The target was a putative Se/S carrier protein-like domain-containing protein from Bacillota, or possibly one domain of it. Its binding site spanned a helix and a neighbouring strand.

Target sequence: MATEDCVIIFPNITYAMKFERKIKETNISVKMIPVPRSISSSCGVCGKFDCANETEIEKLCQEADVRHDGIYRVYKEK

Starting antibody Fv: VH: EVQLLESGGGLVQPGGSLRLSCAASGFDIEYAEMMWVRQAPGKGLEWVSGIEGEGDSTVYADSVKGRFTISRDNSKNTLYLQMNSLRAEDTAVYYCAYKSPGRSPRSGFDIWGQGTMVTVSS VL: DIQMTQSPSTLSASVGDRVTITCRASQSIFIYLAWYQQKPGKAPKLLIYKASNLQSGVPSRFSGSGSGTEFTLTISSLQPDDFATYYCQQNSDGYTFGQGTKVEIK

Predicted structure:
Amino acid sequence: MATEDCVIIFPNITYAMKFERKIKETNISVKMIPVPRSISSSCGVCGKFDCANETEIEKLCQEADVRHDGIYRVYKEK
Amino acid sequence: EVQLLESGGGLVQPGGSLRLSCAASGFDIEYAEMMWVRQAPGKGLEWVSGIEGEGDSTVYADSVKGRFTISRDNSKNTLYLQMNSLRAEDTAVYYCAYKSPGRSPRSGFDIWGQGTMVTVSS
Amino acid sequence: DIQMTQSPSTLSASVGDRVTITCRASQSIFIYLAWYQQKPGKAPKLLIYKASNLQSGVPSRFSGSGSGTEFTLTISSLQPDDFATYYCQQNSDGYTFGQGTKVEIK
Repeated sequence: MATEDCVIIFPNITYAMKFERKIKETNISVKMIPVPRSISSSCGVCGKFDCANETEIEKLCQEADVRHDGIYRVYKEK
Repeated sequence: EVQLLESGGGLVQPGGSLRLSCAASGFDIEYAEMMWVRQAPGKGLEWVSGIEGEGDSTVYADSVKGRFTISRDNSKNTLYLQMNSLRAEDTAVYYCAYKSPGRSPRSGFDIWGQGTMVTVSS
Repeated sequence: DIQMTQSPSTLSASVGDRVTITCRASQSIFIYLAWYQQKPGKAPKLLIYKASNLQSGVPSRFSGSGSGTEFTLTISSLQPDDFATYYCQQNSDGYTFGQGTKVEIK
């Protein structure tokens, strides 16, 4: 059974750290993990979250001026 | 390589039914966000129906609610549009489209079929 | 359904012109807007997603902006390949399209 996990990637570690600080002020469940090999990223750390929270994550980034390089779906591997 | 191929179009009388198929190759459709879009001759694009995510959440344009049903059969890697109670204004080229695997939710639709023509006429 | 209104409906322009097309939503769609290009007899081609993200393979002369209810597609220097019809599409609640903007040579 595949899950609907999403990852948000960042241009550098500074924005990843800023994101982590801002997300901790919320009730949104995000786990900071290494970027999956299938995704090209300038920063090796991304935030993993339930895709249902995509809009809340995008709004947080817009409101807090957290630059990111996109959100991607991640499917469980066999 | 990723491809979508629509089929099942044709000529049908008002009040009739058709089922359109959209066969996908090069990827699995199971969790994909997909839609049907139609375009009447000489007119603009009109969204018809969408299906997304685990659990196959479906949405319909107001113009087709209650008459059209979107579904997919993951074992056949095929998206369907069941069209009932067809009207003359349903005459259009019908496209299927979806988001490439790995695209985030609510991104645009980057993979399109070639379309299949549906003509509703007496 | 969320209604999407494009402006203008038709635009005449010359090669090299800066072209701007606007799209208004009947309610906030945040950033969930896509732009498509369509040529006669062809399926639409995605240009921009989530208001401002350029689709892979699309020339950098295309750009998008906006949030909430107003959005803009800009072609910085119109090329012969750009004469086509352009559609906005919201991806917030359903996937409704604007009525289209035809860009014609003049």

Residues are numbered sequentially along each chain, and antibody residues are labelled heavy or light. At the start, light F30, I31 and Y32 lay against the target helix around T55, E58 and K59, while heavy CDR3 met the target strand at I71 and R73. Salt bridges joined heavy E33 to target R73, heavy R106 to target E54, and light K50 to target E54 and E58. All structures and effects on binding were computed with a model, not measured.

## Trial 1: Heavy R103L and S104L

Leucines replaced heavy R103, which grazed target R73, and heavy S104, which rested on target I71 and hydrogen-bonded to its backbone. Predicted affinity fell sharply, so the starting design remained the parent sequence. The variant could not be placed reliably on the target. Losing the serine's hydrogen bond may have loosened the loop, but the two changes were not separated.

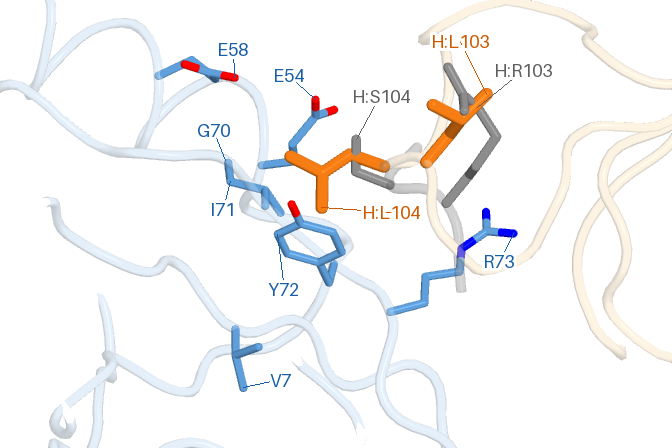
Heavy R103L and S104L are laid onto the earlier pose near target I71, Y72 and R73, with old side chains gray, new ones orange and target residues blue. Here and below, any dashes link polar atoms that lie close in one sampled model; the text follows the consensus of the predictions, so the two can differ.

## Trial 2: Heavy R103L and P105T

Heavy R103L was next paired with a change to heavy P105, which lay against target E54 and R73. The pair was predicted to boost binding greatly and was carried forward. Heavy L103 only brushed target Y72, but heavy T105 hydrogen-bonded to target E54, packed against target I71 and Y72, and bonded to the I71 backbone through both its side chain and its main chain. Heavy E52 also gained a salt bridge to target R73, although heavy G102 lost its backbone bond there and light K50 lost its bridge to target E54. Threonine supplies a backbone NH and a hydroxyl, both absent from proline, which probably suited the exposed strand.

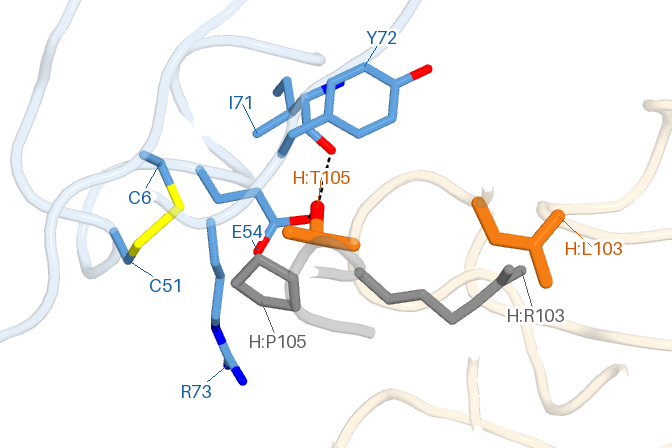
Heavy R103L and P105T are shown with target E54, I71, Y72 and R73.

## Trial 3: Heavy G55A and light K50R

Heavy G55 had no lasting contact with the target, while light K50 paired with target E58. Changing them to alanine and arginine was predicted to be neutral, and neither was kept. The alanine stayed clear of the target, and the arginine bridged both target E54 and E58. An extra surface salt bridge may barely repay the cost of displacing water.

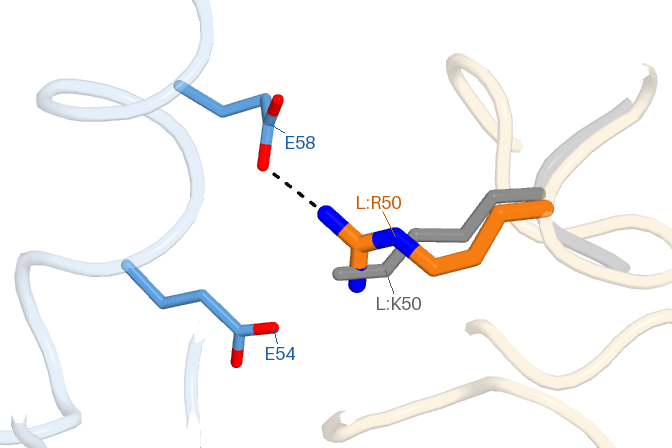
Light K50R is shown with target E54 and E58.

## Trial 4: Heavy S57T

This change added a methyl group to heavy S57, which made no persistent target contact. The variant scored level with the parent sequence and was set aside. Threonine did not engage the target either, which probably explained the result.

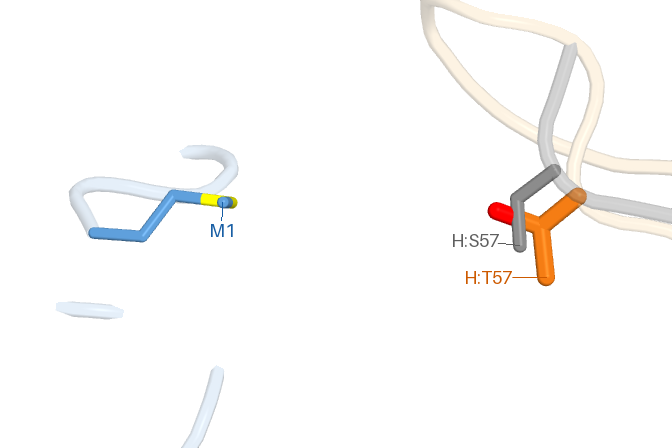
Heavy S57T is shown with target M1.

## Trial 5: Heavy L103M and R106N

Methionine replaced heavy L103, which brushed target Y72, and asparagine replaced heavy R106, which packed and formed a salt bridge with target E54. The changes were expected to hurt binding and were dropped. The antibody shifted, leaving the new residues only glancing contacts with target R73 and T55, respectively, and heavy E52 lost its salt bridge. Removing the positive charge was a plausible cause, though the methionine may have contributed.

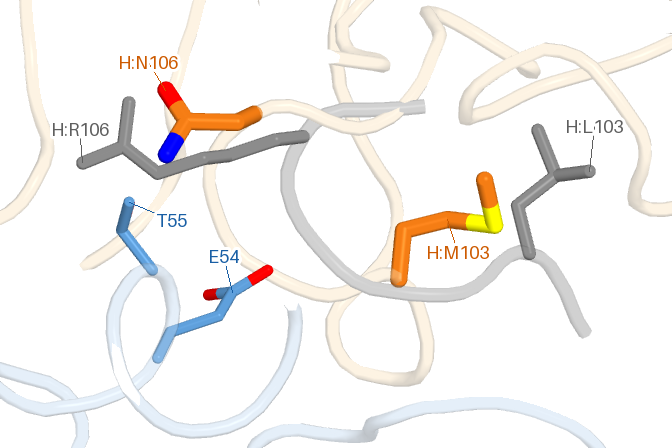
Heavy L103M and R106N are shown with target E54 and T55.

## Trial 6: Heavy S104L

Heavy S104, by now lying against target G70, I71 and Y72, was changed to leucine on its own. Predicted affinity rose, and the variant became the parent sequence. The leucine covered target G70 and Y72, while heavy L103 gained a backbone hydrogen bond with target R73 and packing against target Y75. The heavy G102 backbone also bonded to target R73.

This design differed from the trial 1 variant only by heavy P105T. With threonine holding the target I71 backbone, position 104 was probably free to trade its hydroxyl for nonpolar surface.

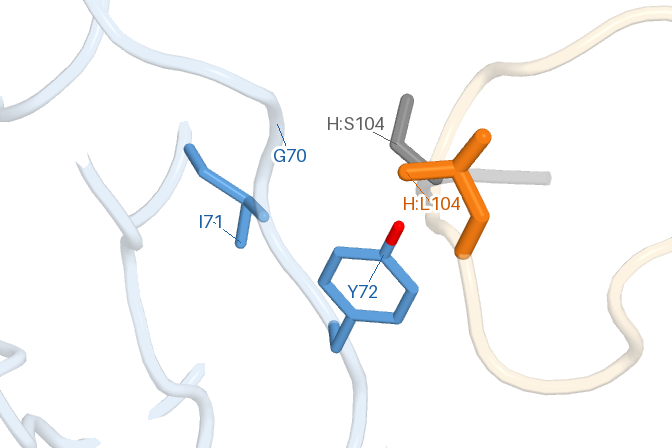
Heavy S104L is shown with target G70, I71 and Y72.

## Trial 7: Heavy P101I and G102P

These changes moved a proline one place along the loop. Heavy P101 had scarcely reached target Y72, and the heavy G102 backbone had bonded to target R73. The pair was predicted to be beneficial and was retained. Heavy I101 made no stable contact and P102 only skimmed target Y72, but heavy L103 gained packing against target R73, and heavy T105 against target E54. The benefit may have come indirectly through loop shape, and neither change could be credited alone.

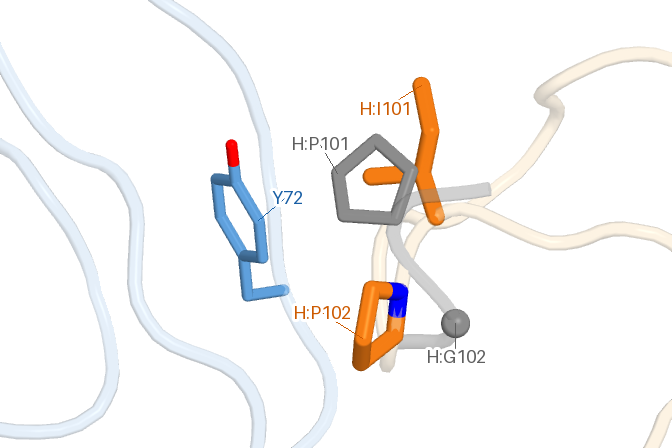
Heavy P101I and G102P are shown with target Y72.

## Trial 8: Heavy R106Y

Tyrosine replaced heavy R106, the salt-bridge partner of target E54. The variant scored below the parent sequence, so arginine stayed. The ring still lay against target E54 but could not complement its charge. Together with trial 5, this suggested that positive charge mattered here beyond packing alone.

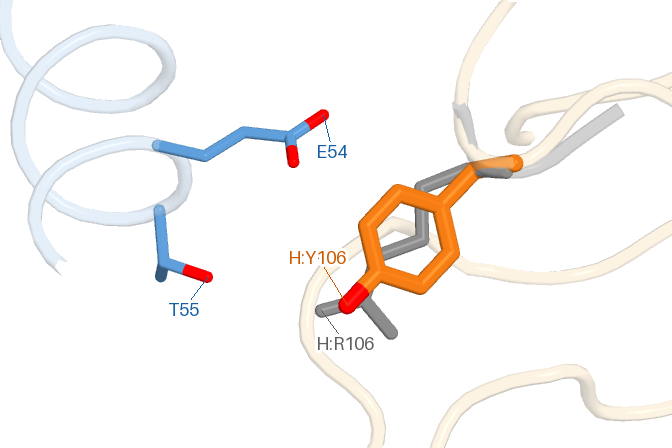
Heavy R106Y is shown with target E54 and T55.

## Trial 9: Heavy E33D

Heavy E33, paired with target R73, was shortened by one methylene group. Predicted affinity held about steady, and the parent sequence stood. Aspartate preserved the salt bridge, so either acid apparently had enough reach.

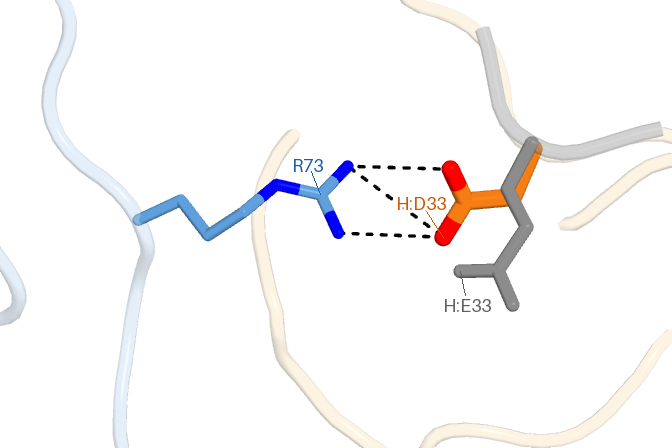
Heavy E33D is shown with target R73.

## Trial 10: Heavy G53S

Serine replaced heavy G53, which lightly touched target Y75. The change was expected neither to help nor to hurt and was not adopted. Serine hydrogen-bonded to target Y75, but heavy E52 lost its bridge to target R73 and light F30 its packing on target Q62. The gain and losses may have cancelled.

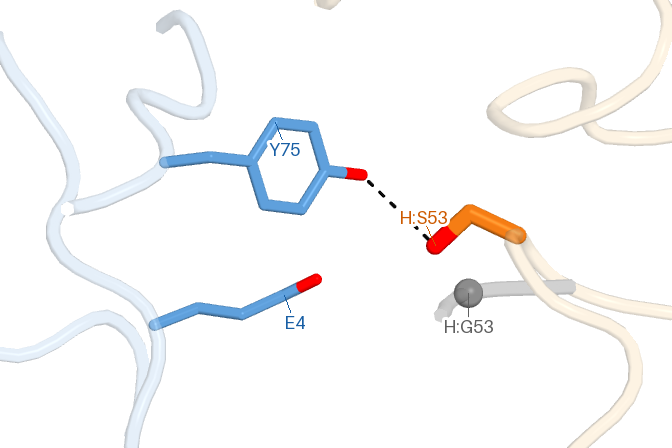
Heavy G53S is shown with target E4 and Y75.

## Trial 11: Heavy L104M

Heavy L104, which covered target G70 and Y72, became methionine. This scored about the same as the parent sequence, and leucine was kept. Methionine packed only against target Y72, and heavy T105 lost its contact with that ring. A flexible nonpolar side chain on the tyrosine seemed sufficient.

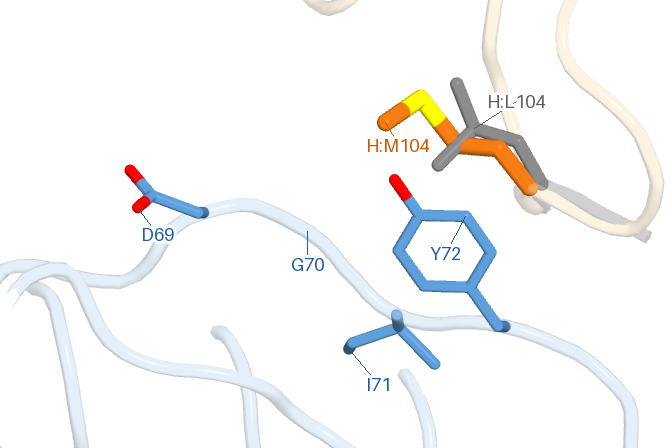
Heavy L104M is shown with target G70, I71 and Y72.

## Trial 12: Light Y32W

Light Y32, hydrogen-bonded to target T55, was enlarged to tryptophan. The predicted effect was neutral, leaving the parent sequence in place. Tryptophan also bonded to target T55 and spread across target E54, T55 and E58. The contacts did not explain why this added packing brought no gain.

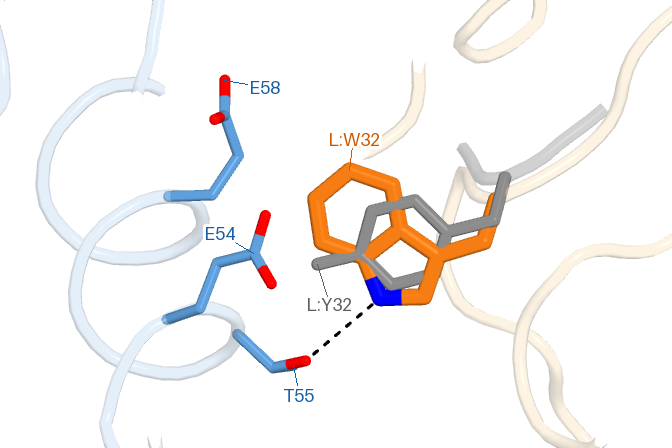
Light Y32W is shown with target E54, T55 and E58.

## Trial 13: Heavy L103D

Aspartate replaced heavy L103, which nestled against target Y72, R73 and Y75 and shared a backbone hydrogen bond with that arginine. The change was predicted to diminish binding and was discarded. Aspartate kept the backbone bond and the packing on target R73 and Y75, but lost target Y72 and formed no salt bridge. Light F30 and I31 also lost some helix contact. A charged group was probably costly to desolvate between the aromatic residues, even with an arginine nearby.

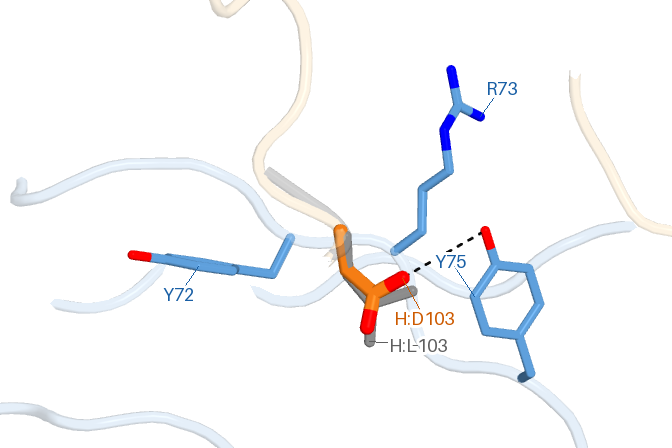
Heavy L103D is shown with target Y72, R73 and Y75.

## Trial 14: Heavy E54A and L104E

Heavy E54, in faint contact with target A2, became alanine, and heavy L104, on target G70 and Y72, became glutamate. Predicted affinity fell, and neither change was kept. The alanine just grazed target Y75. The glutamate retained only target Y72, which heavy T105 no longer packed against. Methionine had shown the same losses without penalty, so the charge at 104 was a likelier cause, although the alanine's effect was not isolated.

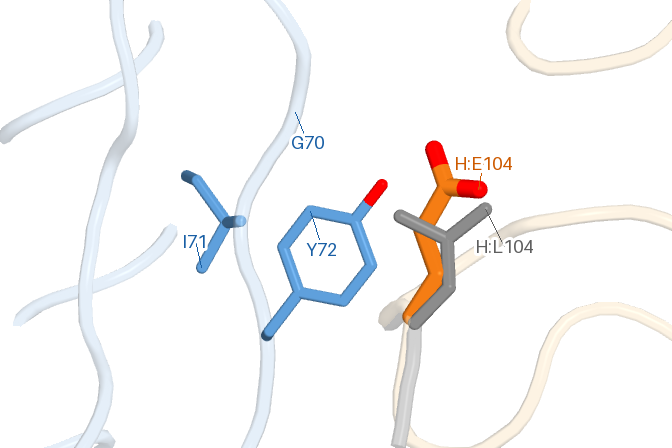
Heavy L104E is shown with target G70, I71 and Y72.

## Trial 15: Heavy L104F and light Y32N

Phenylalanine replaced heavy L104 over target G70 and Y72, and asparagine replaced light Y32, the hydrogen-bond partner of target T55. The pair was predicted to be strongly deleterious and was rejected. No dependable complex emerged to explain why. The rigid ring may have crowded the strand, the short asparagine may have lost hold of the helix, or both.

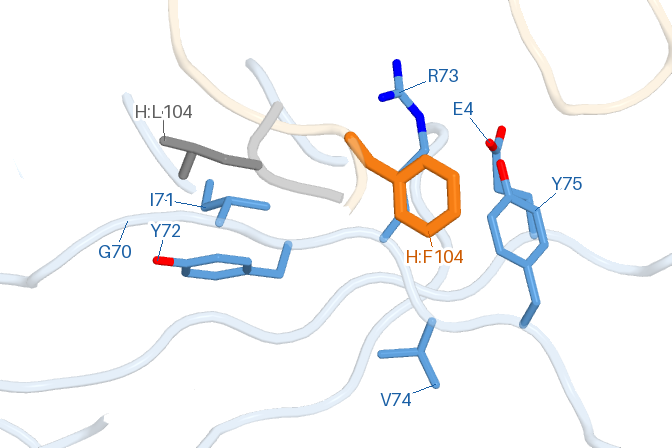
Heavy L104F is laid onto the earlier pose near target G70, I71 and Y72.

## What the predictions favored

The best design came from trial 7 and scored far above the start. It carried heavy P101I, G102P, R103L, S104L and P105T, all in CDR3, and its interface was modelled with confidence.

Final sequence: VH: EVQLLESGGGLVQPGGSLRLSCAASGFDIEYAEMMWVRQAPGKGLEWVSGIEGEGDSTVYADSVKGRFTISRDNSKNTLYLQMNSLRAEDTAVYYCAYKSIPLLTRSGFDIWGQGTMVTVSS VL: DIQMTQSPSTLSASVGDRVTITCRASQSIFIYLAWYQQKPGKAPKLLIYKASNLQSGVPSRFSGSGSGTEFTLTISSLQPDDFATYYCQQNSDGYTFGQGTKVEIK

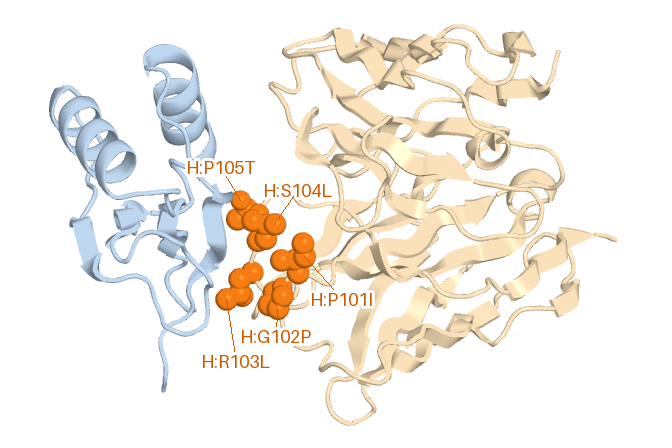
The final complex is shown with the target pale blue, the antibody pale orange and the changed side chains as orange spheres.

The predictions favored a heavy CDR3 that paired with the target backbone at I71 and R73. This called for threonine at heavy 105 and nonpolar side chains around target Y72, with leucine at heavy 103 and leucine or methionine at heavy 104, perhaps positioned by heavy I101 and P102. Complementary charges flanked this core: acids at heavy 33 and 52 faced target R73, while heavy R106 and a basic residue at light 50 faced target E54 and E58. Light F30, I31 and a hydrogen-bonding aromatic at light 32 covered the helix.

The predictions argued against an acid at heavy 103, an uncharged residue at heavy 106, and the two leucines while proline remained at heavy 105. An acid or aromatic ring at heavy 104 and a small polar residue at light 32 were also suspect, though each was tested only alongside another change.